The target was PatD, a heterocyst frequency control protein from Planktothrix, and the sequence used may represent just one domain of it. The site lay on its helices and a short adjoining loop, and the binder was a nanobody (VHH).

Target sequence: MLSKSTSQAIDQFQNTLKQLHTTLILVPFDSTDLKQTFQQAKVTFQTQIMGINESDFDPPVESKIQSYLTETHKQMRLLEMDLKFLQASHQSATFRTRLTQIQNRLDLLLSYGEAILKDV

Starting nanobody: QVQLQESGGGLVQPGGSLRLSCAASGDTSSIYYIGWYRQSPGKQRELVATIDDEGIANHVYSVKGRFTISRENAKNAWYLQMNSLKPEDTGVYYCHALTKRKRESWGQGTQVTVSS

This is the structural model for those sequences.
């Protein structure tokens, strides 16, 4: 049901999210690398995902793509805010809590892509 | 200082399992994180999994669901249970420790070969 180009775009974006997750869990933490990796995910989202036109697909797939785009866009905006607060954190307890929240958001984002790719 | 020694590597067929062990000696109470890394032939060393001093584990997505990092407090030992092994998992596996004072220690590595 998904076109080859749409599936490839989503897979590309999924790979940027996985790279971001790896950067997030690396020890010791590198805030510069994290910012760069997030920017790569953001650019990929803007150039590969936001251009997907759900009206190019049959109604069952159209609805799934519309939900995917809407929810992914919301989560990407929230992720950017989470990363700003993480960068501002100096205390280890607050840092770990924010880190866990970001990991949960990445898992959610990845689950959206996994679900729509399985409905190919 | 912390000294790390890996063990448990070997030759295994695809779909098989191995359990890697990392034994720590020296100032082991200062360990804040343990990580497993691997280096495939011709590639850079890459993260596989981490576990912190509270037992919070993280795995990279390429091994999630197949590998499990764990800690045995009584033995100052950490493990990497590797299930459903694939040829791309072949490499030298290194244990890595980060202390509370931000000092890093690495083991010498243990070879894992997944081949039919």
């Amino acid at each position: 049901m998904l076109s080859k180009s749409t599936s490839q775009a989503i897979d590309q974006f999924q790979n940027t999210l996985k790279q971001l997750h790896t950067t997030l869990i690396l020890v010791p933490f590198d805030s510069t690398d994290l910012k760069q990796t997030f920017q790569q995910a953001k650019v990929t989202f803007q150039t590969q995902i936001m251009g997907i036109n759900e009206s190019d697909f049959d109604p069952p797939v159209e609805s799934k793509i519309q939900s995917y785009l809407t929810e992914t866009h919301k989560q990407m905006r929230l992720l950017e805010m989470d990363l700003k607060f993480l960068q501002a954190s100096h205390q280890s307890a607050t840092f770990r809590t924010r880190l866990t929240q970001i990991q949960n958001r990445l898992d959610l984002l990845l689950s959206y892509g996994e679900a729509i790719l399985k409905d190919v | 200082q912390v000294q790390l020694q890996e063990s448990g590597g070997g030759l295994v067929q695809p779909g098989g399992s191995l359990r890697l062990s990392c034994a720590a000696s020296g100032d082991t109470s200062s360990i804040y994180y343990i990580g497993w890394y691997r280096q495939s032939p011709g590639k850079q060393r890459e993260l596989v999994a981490t576990i912190d001093d509270e037992g919070i584990a993280n795995h990279v997505y390429s091994v999630k669901g197949r590998f499990t990092i764990s800690r045995e407090n009584a033995k100052n030992a950490w493990y990497l249970q590797m299930n459903s092994l694939k040829p791309e998992d072949t490499g030298v596996y290194y244990c890595h420790a980060l202390t509370k004072r931000k000092r890093e220690s690495w083991g010498q590595g243990t070879q894992v070969t997944v081949s039919s």

Residues are numbered sequentially along each chain, so nanobody positions do not follow a standard antibody scheme. All structures and outcomes here were computed, and none was checked by experiment.

One side of the site was largely hydrophobic, with the target's I25 at the end of a helix and L26, V27 and P28 in the loop after it. Nearby helical surface carried the charged R96 and D107. In the starting model, the nanobody's Y33, Y37, L47, N58 and L98 covered the hydrophobic stretch, while its Y32, D52, D53 and E54 gathered around R96. Framework residues Y61 and K64 reached D107. Each step was made on, and compared with, the best design up to that point, called the template.

Step 1 was Y33→I in CDR1, where the tyrosine had rested against the target's V27. The modelled interaction got weaker, and the template was kept. Isoleucine still touched V27, so the contacts alone did not explain the loss. Its branching close to the backbone may have fitted the space poorly, even though it offered a hydrophobic partner for valine.

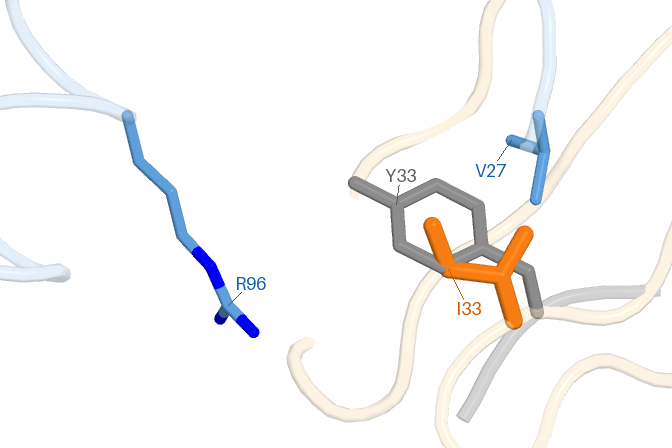
Y33→I beside the target's V27 and R96, with the old side chain in gray, the new one in orange and target residues in blue. Throughout, dashed lines are the polar contacts of just the one model drawn; the discussion ignores those that don't recur across predictions.

Step 2 tried N58→R in CDR2, replacing an asparagine that lay against the target's I25. The modelled interaction stayed about as strong, and the substitution was not adopted. Arginine kept I25, reached L99, and hydrogen-bonded to the target's T100, Q103 and the backbone of R96. Meanwhile the binder's Y61 exchanged its hydrogen bond to D107 for one to E114. Why the added contacts brought no clear benefit was not evident.

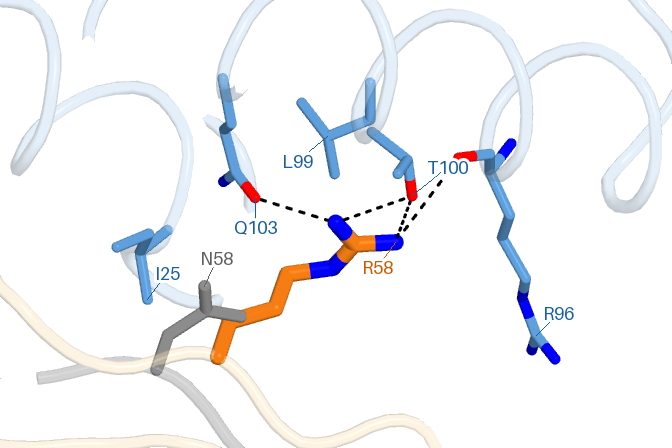
N58→R with the target's I25, R96, L99, T100 and Q103.

Step 3 combined Y33→H, D52→E and H59→N. Y33 had contacted the target's V27, D52 in CDR2 had formed a salt bridge with R96, and H59, also in CDR2, had only grazed H21 and I25. Together they made the modelled interaction much weaker, and all were discarded. The nanobody could no longer be placed reliably on the target, so there were no new contacts to interpret, and no single substitution could be blamed.

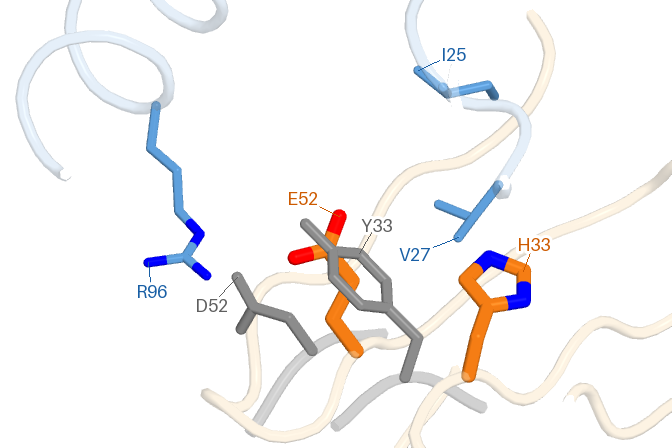
Y33→H and D52→E with the target's I25, V27 and R96.

In step 4, Y32→T and Y33→A in CDR1 accompanied E54→D in CDR2. Y32 had lain along the target's R96 and hydrogen-bonded to it, Y33 had touched V27, and E54 had formed a salt bridge with R96. Little changed in the strength of the modelled interaction, so the template stood. T32 made no lasting contact, A33 still met V27, and D54 paired with R96. The binder's D52 lost its salt bridge, while its T50 gained contact with V27 and its N58 a hydrogen bond to the target's Q103. Neither tyrosine seemed indispensable, although gains may have masked losses.

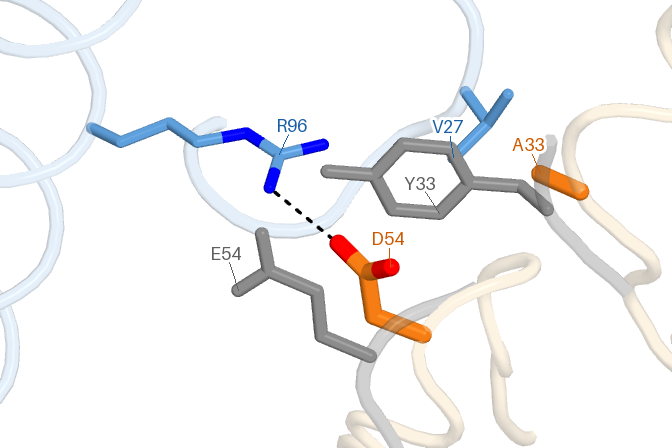
Y33→A and E54→D with the target's V27 and R96.

Step 5 took Y33→H alone, again replacing the ring next to the target's V27. The modelled interaction held level, and the template was unchanged. Histidine preserved the V27 contact, suggesting that a smaller, more polar ring served as well as tyrosine. It also suggested that this substitution had not by itself caused the collapse in step 3.

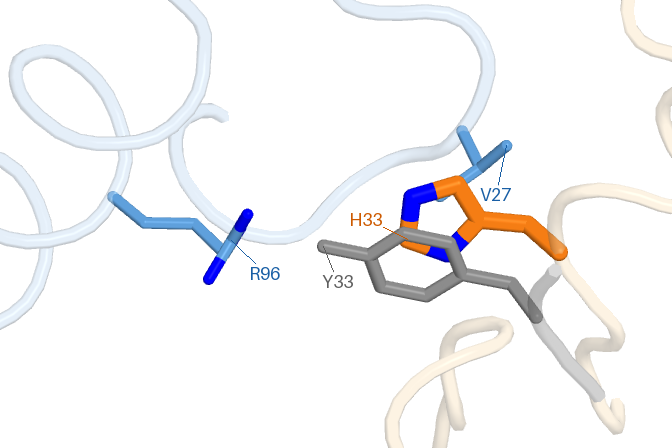
Y33→H with the target's V27 and R96.

Step 6, E54→G, removed a side chain that had formed a salt bridge with the target's R96. This left the modelled interaction essentially unchanged, and glycine was not carried forward. G54 had no consistent contact with the target. With the binder's D52 and D53 still paired with the same arginine, the glutamate was probably redundant.

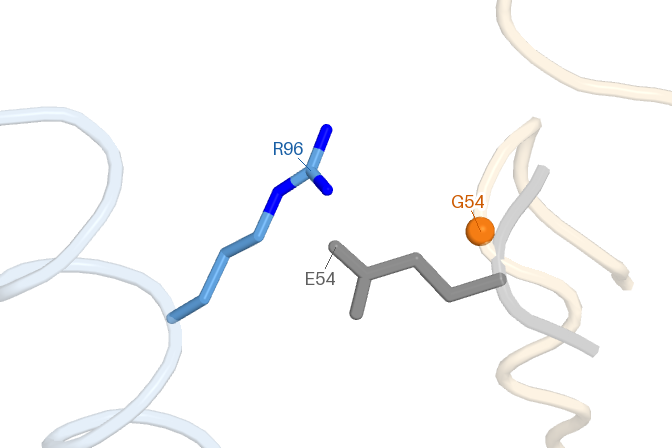
E54→G with the target's R96.

Step 7 turned to CDR3 with L98→N, where leucine had sat against the target's V27 and P28. A weaker modelled interaction resulted, and leucine stayed. Asparagine hydrogen-bonded to the backbone of V27 but gave up the packing against both residues. A polar bond, which must compete with water, was apparently a poor exchange for covering those nonpolar side chains.

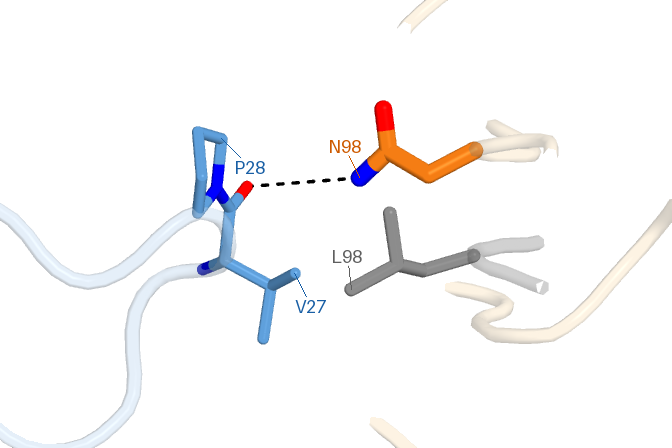
L98→N with the target's V27 and P28.

Step 8 replaced the same leucine, the partner of the target's V27 and P28, through L98→Y. The modelled interaction got stronger, and this design became the template. Tyrosine touched the same residues as leucine had. Its broad face probably covered them more fully, and aromatic rings often stack well against proline.

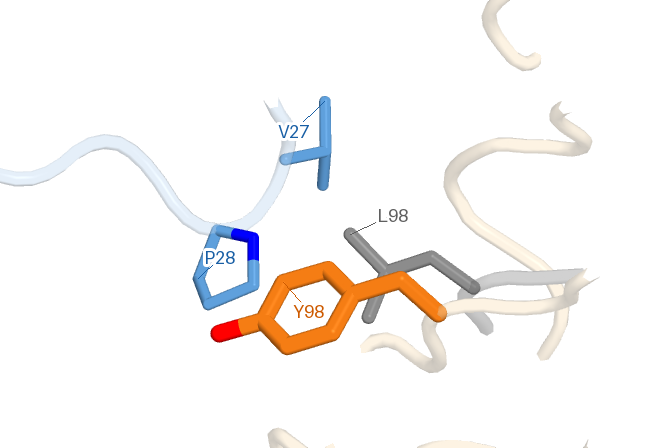
L98→Y with the target's V27 and P28.

Step 9 reversed a charge with D52→K, at the aspartate that had paired with the target's R96. The modelled interaction weakened, and the template retained D52. Lysine found no stable partner, and the binder's D53 and E54 lost their salt bridges to R96 as well. A positive charge facing the arginine likely disturbed the whole acidic cluster.

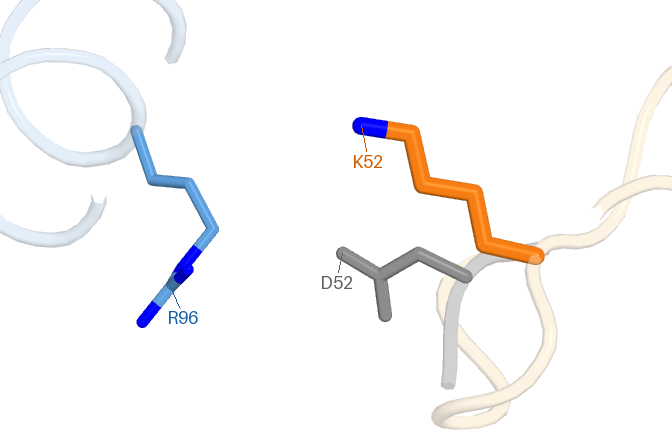
D52→K with the target's R96.

Step 10 brought together Y32→S, Y33→H and R103→Q. Y32 had packed against and hydrogen-bonded to the target's R96, Y33 had touched V27, and the binder's R103 in CDR3 had made no regular contact. The modelled interaction grew stronger, and all three substitutions entered the template. H33 kept the V27 contact, neither S32 nor the binder's new Q103 engaged the target consistently, and D53 lost its salt bridge to R96. These contacts did not account for the gain. Y33→H had been neutral alone on the earlier template, but the other substitutions were not tested separately, so none could be given the credit.

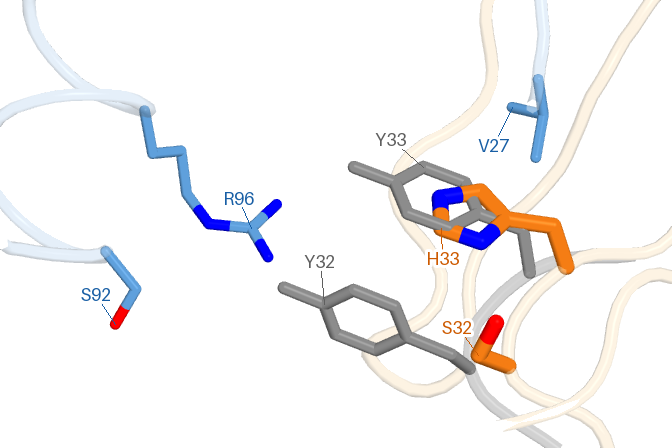
Y33→H and Y32→S with the target's V27, S92 and R96.

Step 11 made N58→R on the updated template, where the asparagine still lay against the target's I25. Here the modelled interaction became stronger, and R58 was carried forward. Arginine packed against the target's I25, L99 and Q103 and hydrogen-bonded to its T100, Q103 and R96 backbone. The binder's E54 gained packing against R96. Its Y61 left K18, settled against D107 and moved its hydrogen bond from D107 to E114.

Arginine plausibly suited this spot because its long stem could lie on nonpolar residues while its tip donated hydrogen bonds to the helix. Yet it had made nearly the same contacts in step 2 without a gain, so the benefit appeared to depend on the substitutions adopted in between.

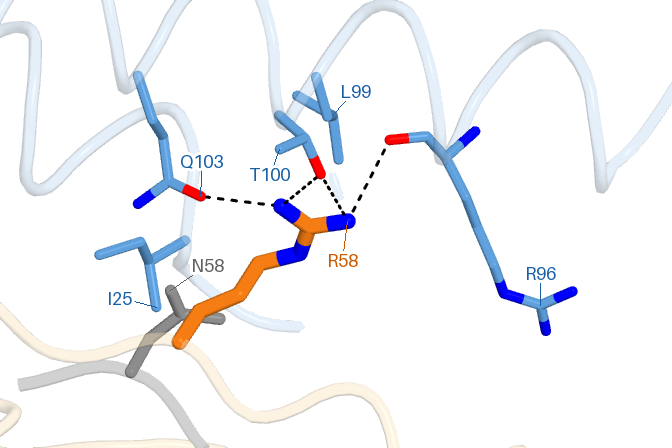
N58→R with the target's I25, R96, L99, T100 and Q103.

Step 12 was T50→G in CDR2, at a threonine that only brushed the target's I25 and V27. The modelled interaction came out weaker, so threonine remained. Glycine made no sustained contact, and a regained salt bridge between the binder's E54 and R96 did not compensate. Threonine may have filled space beside the hydrophobic patch or steadied its own strand, which flexible glycine would do poorly.

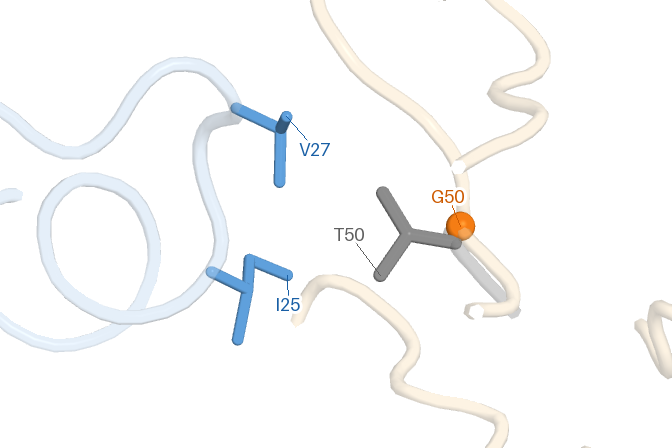
T50→G with the target's I25 and V27.

In step 13, E54→Q neutralized a glutamate that by then packed against the target's R96 without a salt bridge. The modelled interaction was neither clearly stronger nor weaker, and the template kept E54. Glutamine made the same contact. Together with the aspartate and glycine variants, this suggested that neither charge nor length mattered much at this position.

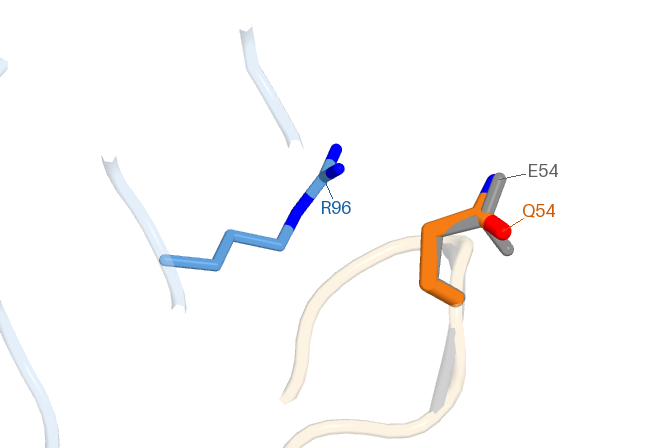
E54→Q with the target's R96.

Step 14, D52→E, lengthened the side chain that formed a salt bridge with the target's R96. It weakened the modelled interaction and was dropped. Glutamate kept the salt bridge and added packing against R96, while the binder's E54 switched from packing to a salt bridge. With the charge pairing intact, the likely cost was a poorer fit for the longer, more flexible side chain. The same substitution may have contributed to the loss in step 3.

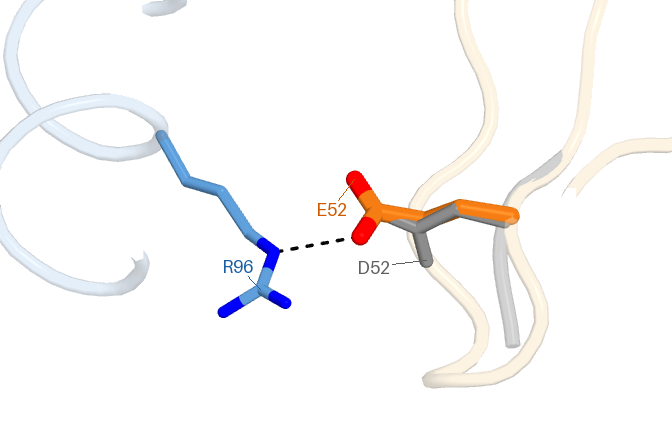
D52→E with the target's R96.

Step 15 introduced Y98→P at the tyrosine covering the target's V27 and P28. The modelled interaction became far weaker, and Y98 was retained. No dependable binding arrangement emerged. Proline removed the broad aromatic face, and its constrained backbone may also have distorted the base of CDR3.

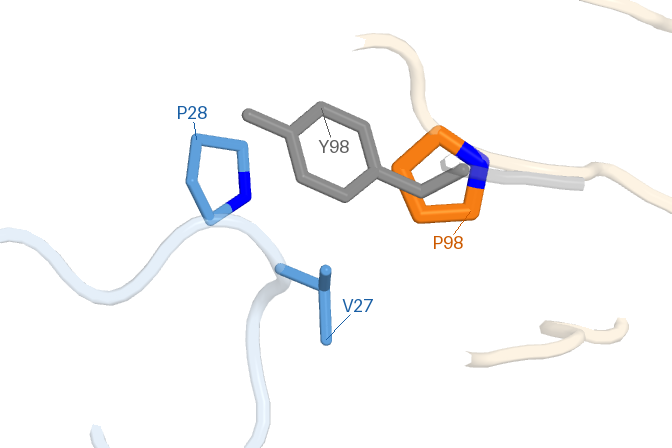
Y98→P, with the variant laid onto the earlier design's pose, beside the target's V27 and P28.

Step 16 was D52→Y, another replacement of the aspartate paired with the target's R96. There was a large drop in the strength of the modelled interaction, and the template stayed as it was. The model gave no trustworthy placement for this variant. Tyrosine lacked the negative charge and probably crowded a position where even glutamate had been unfavorable.

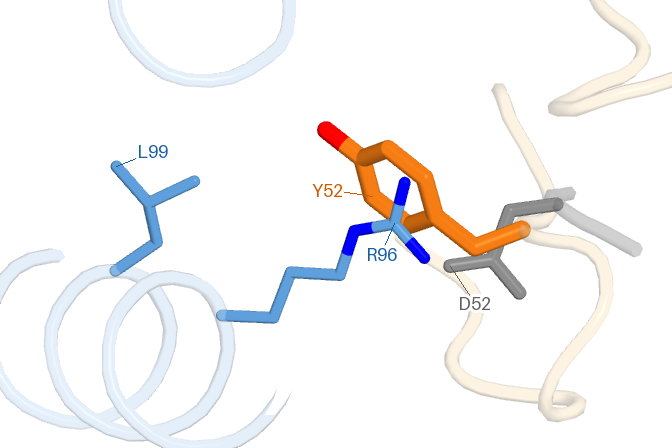
D52→Y with the target's R96 and L99.

The best design overall came from step 11 and carried Y32→S, Y33→H, N58→R, L98→Y and R103→Q. Its modelled interaction was far stronger than that of the starting nanobody, and its interface was predicted with confidence. In the final model, both D52 and D53 of the binder formed salt bridges with the target's R96.

Final nanobody: QVQLQESGGGLVQPGGSLRLSCAASGDTSSISHIGWYRQSPGKQRELVATIDDEGIARHVYSVKGRFTISRENAKNAWYLQMNSLKPEDTGVYYCHAYTKRKQESWGQGTQVTVSS

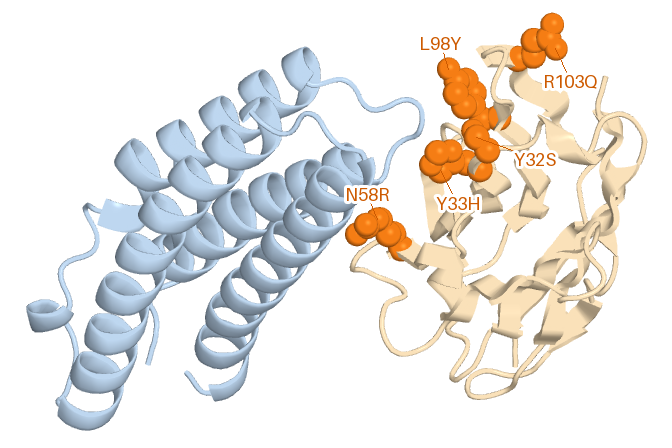
The whole final complex, with the target in pale blue, the binder in pale orange and side chains that differ from the start as orange spheres.

Against this target, the predictions favored a large aromatic side chain at binder position 98 to cover V27 and P28, and a short acidic one at 52 to face R96. They also favored arginine at 58, spanning from the target's I25 to T100 and Q103, though only after the CDR1 and CDR3 substitutions were in place. Histidine or tyrosine at 33 suited V27, threonine at 50 was worth keeping, and position 54 tolerated every replacement tried. The framework completed the modelled interface, with L47 on the target's I25 and L26, Y61 on H21, D107, L110 and E114, and K64 paired with D107, but these binder positions were never varied. The predictions argued against asparagine or proline at 98, a longer, bulkier or positive side chain at 52, glycine at 50 and isoleucine at 33.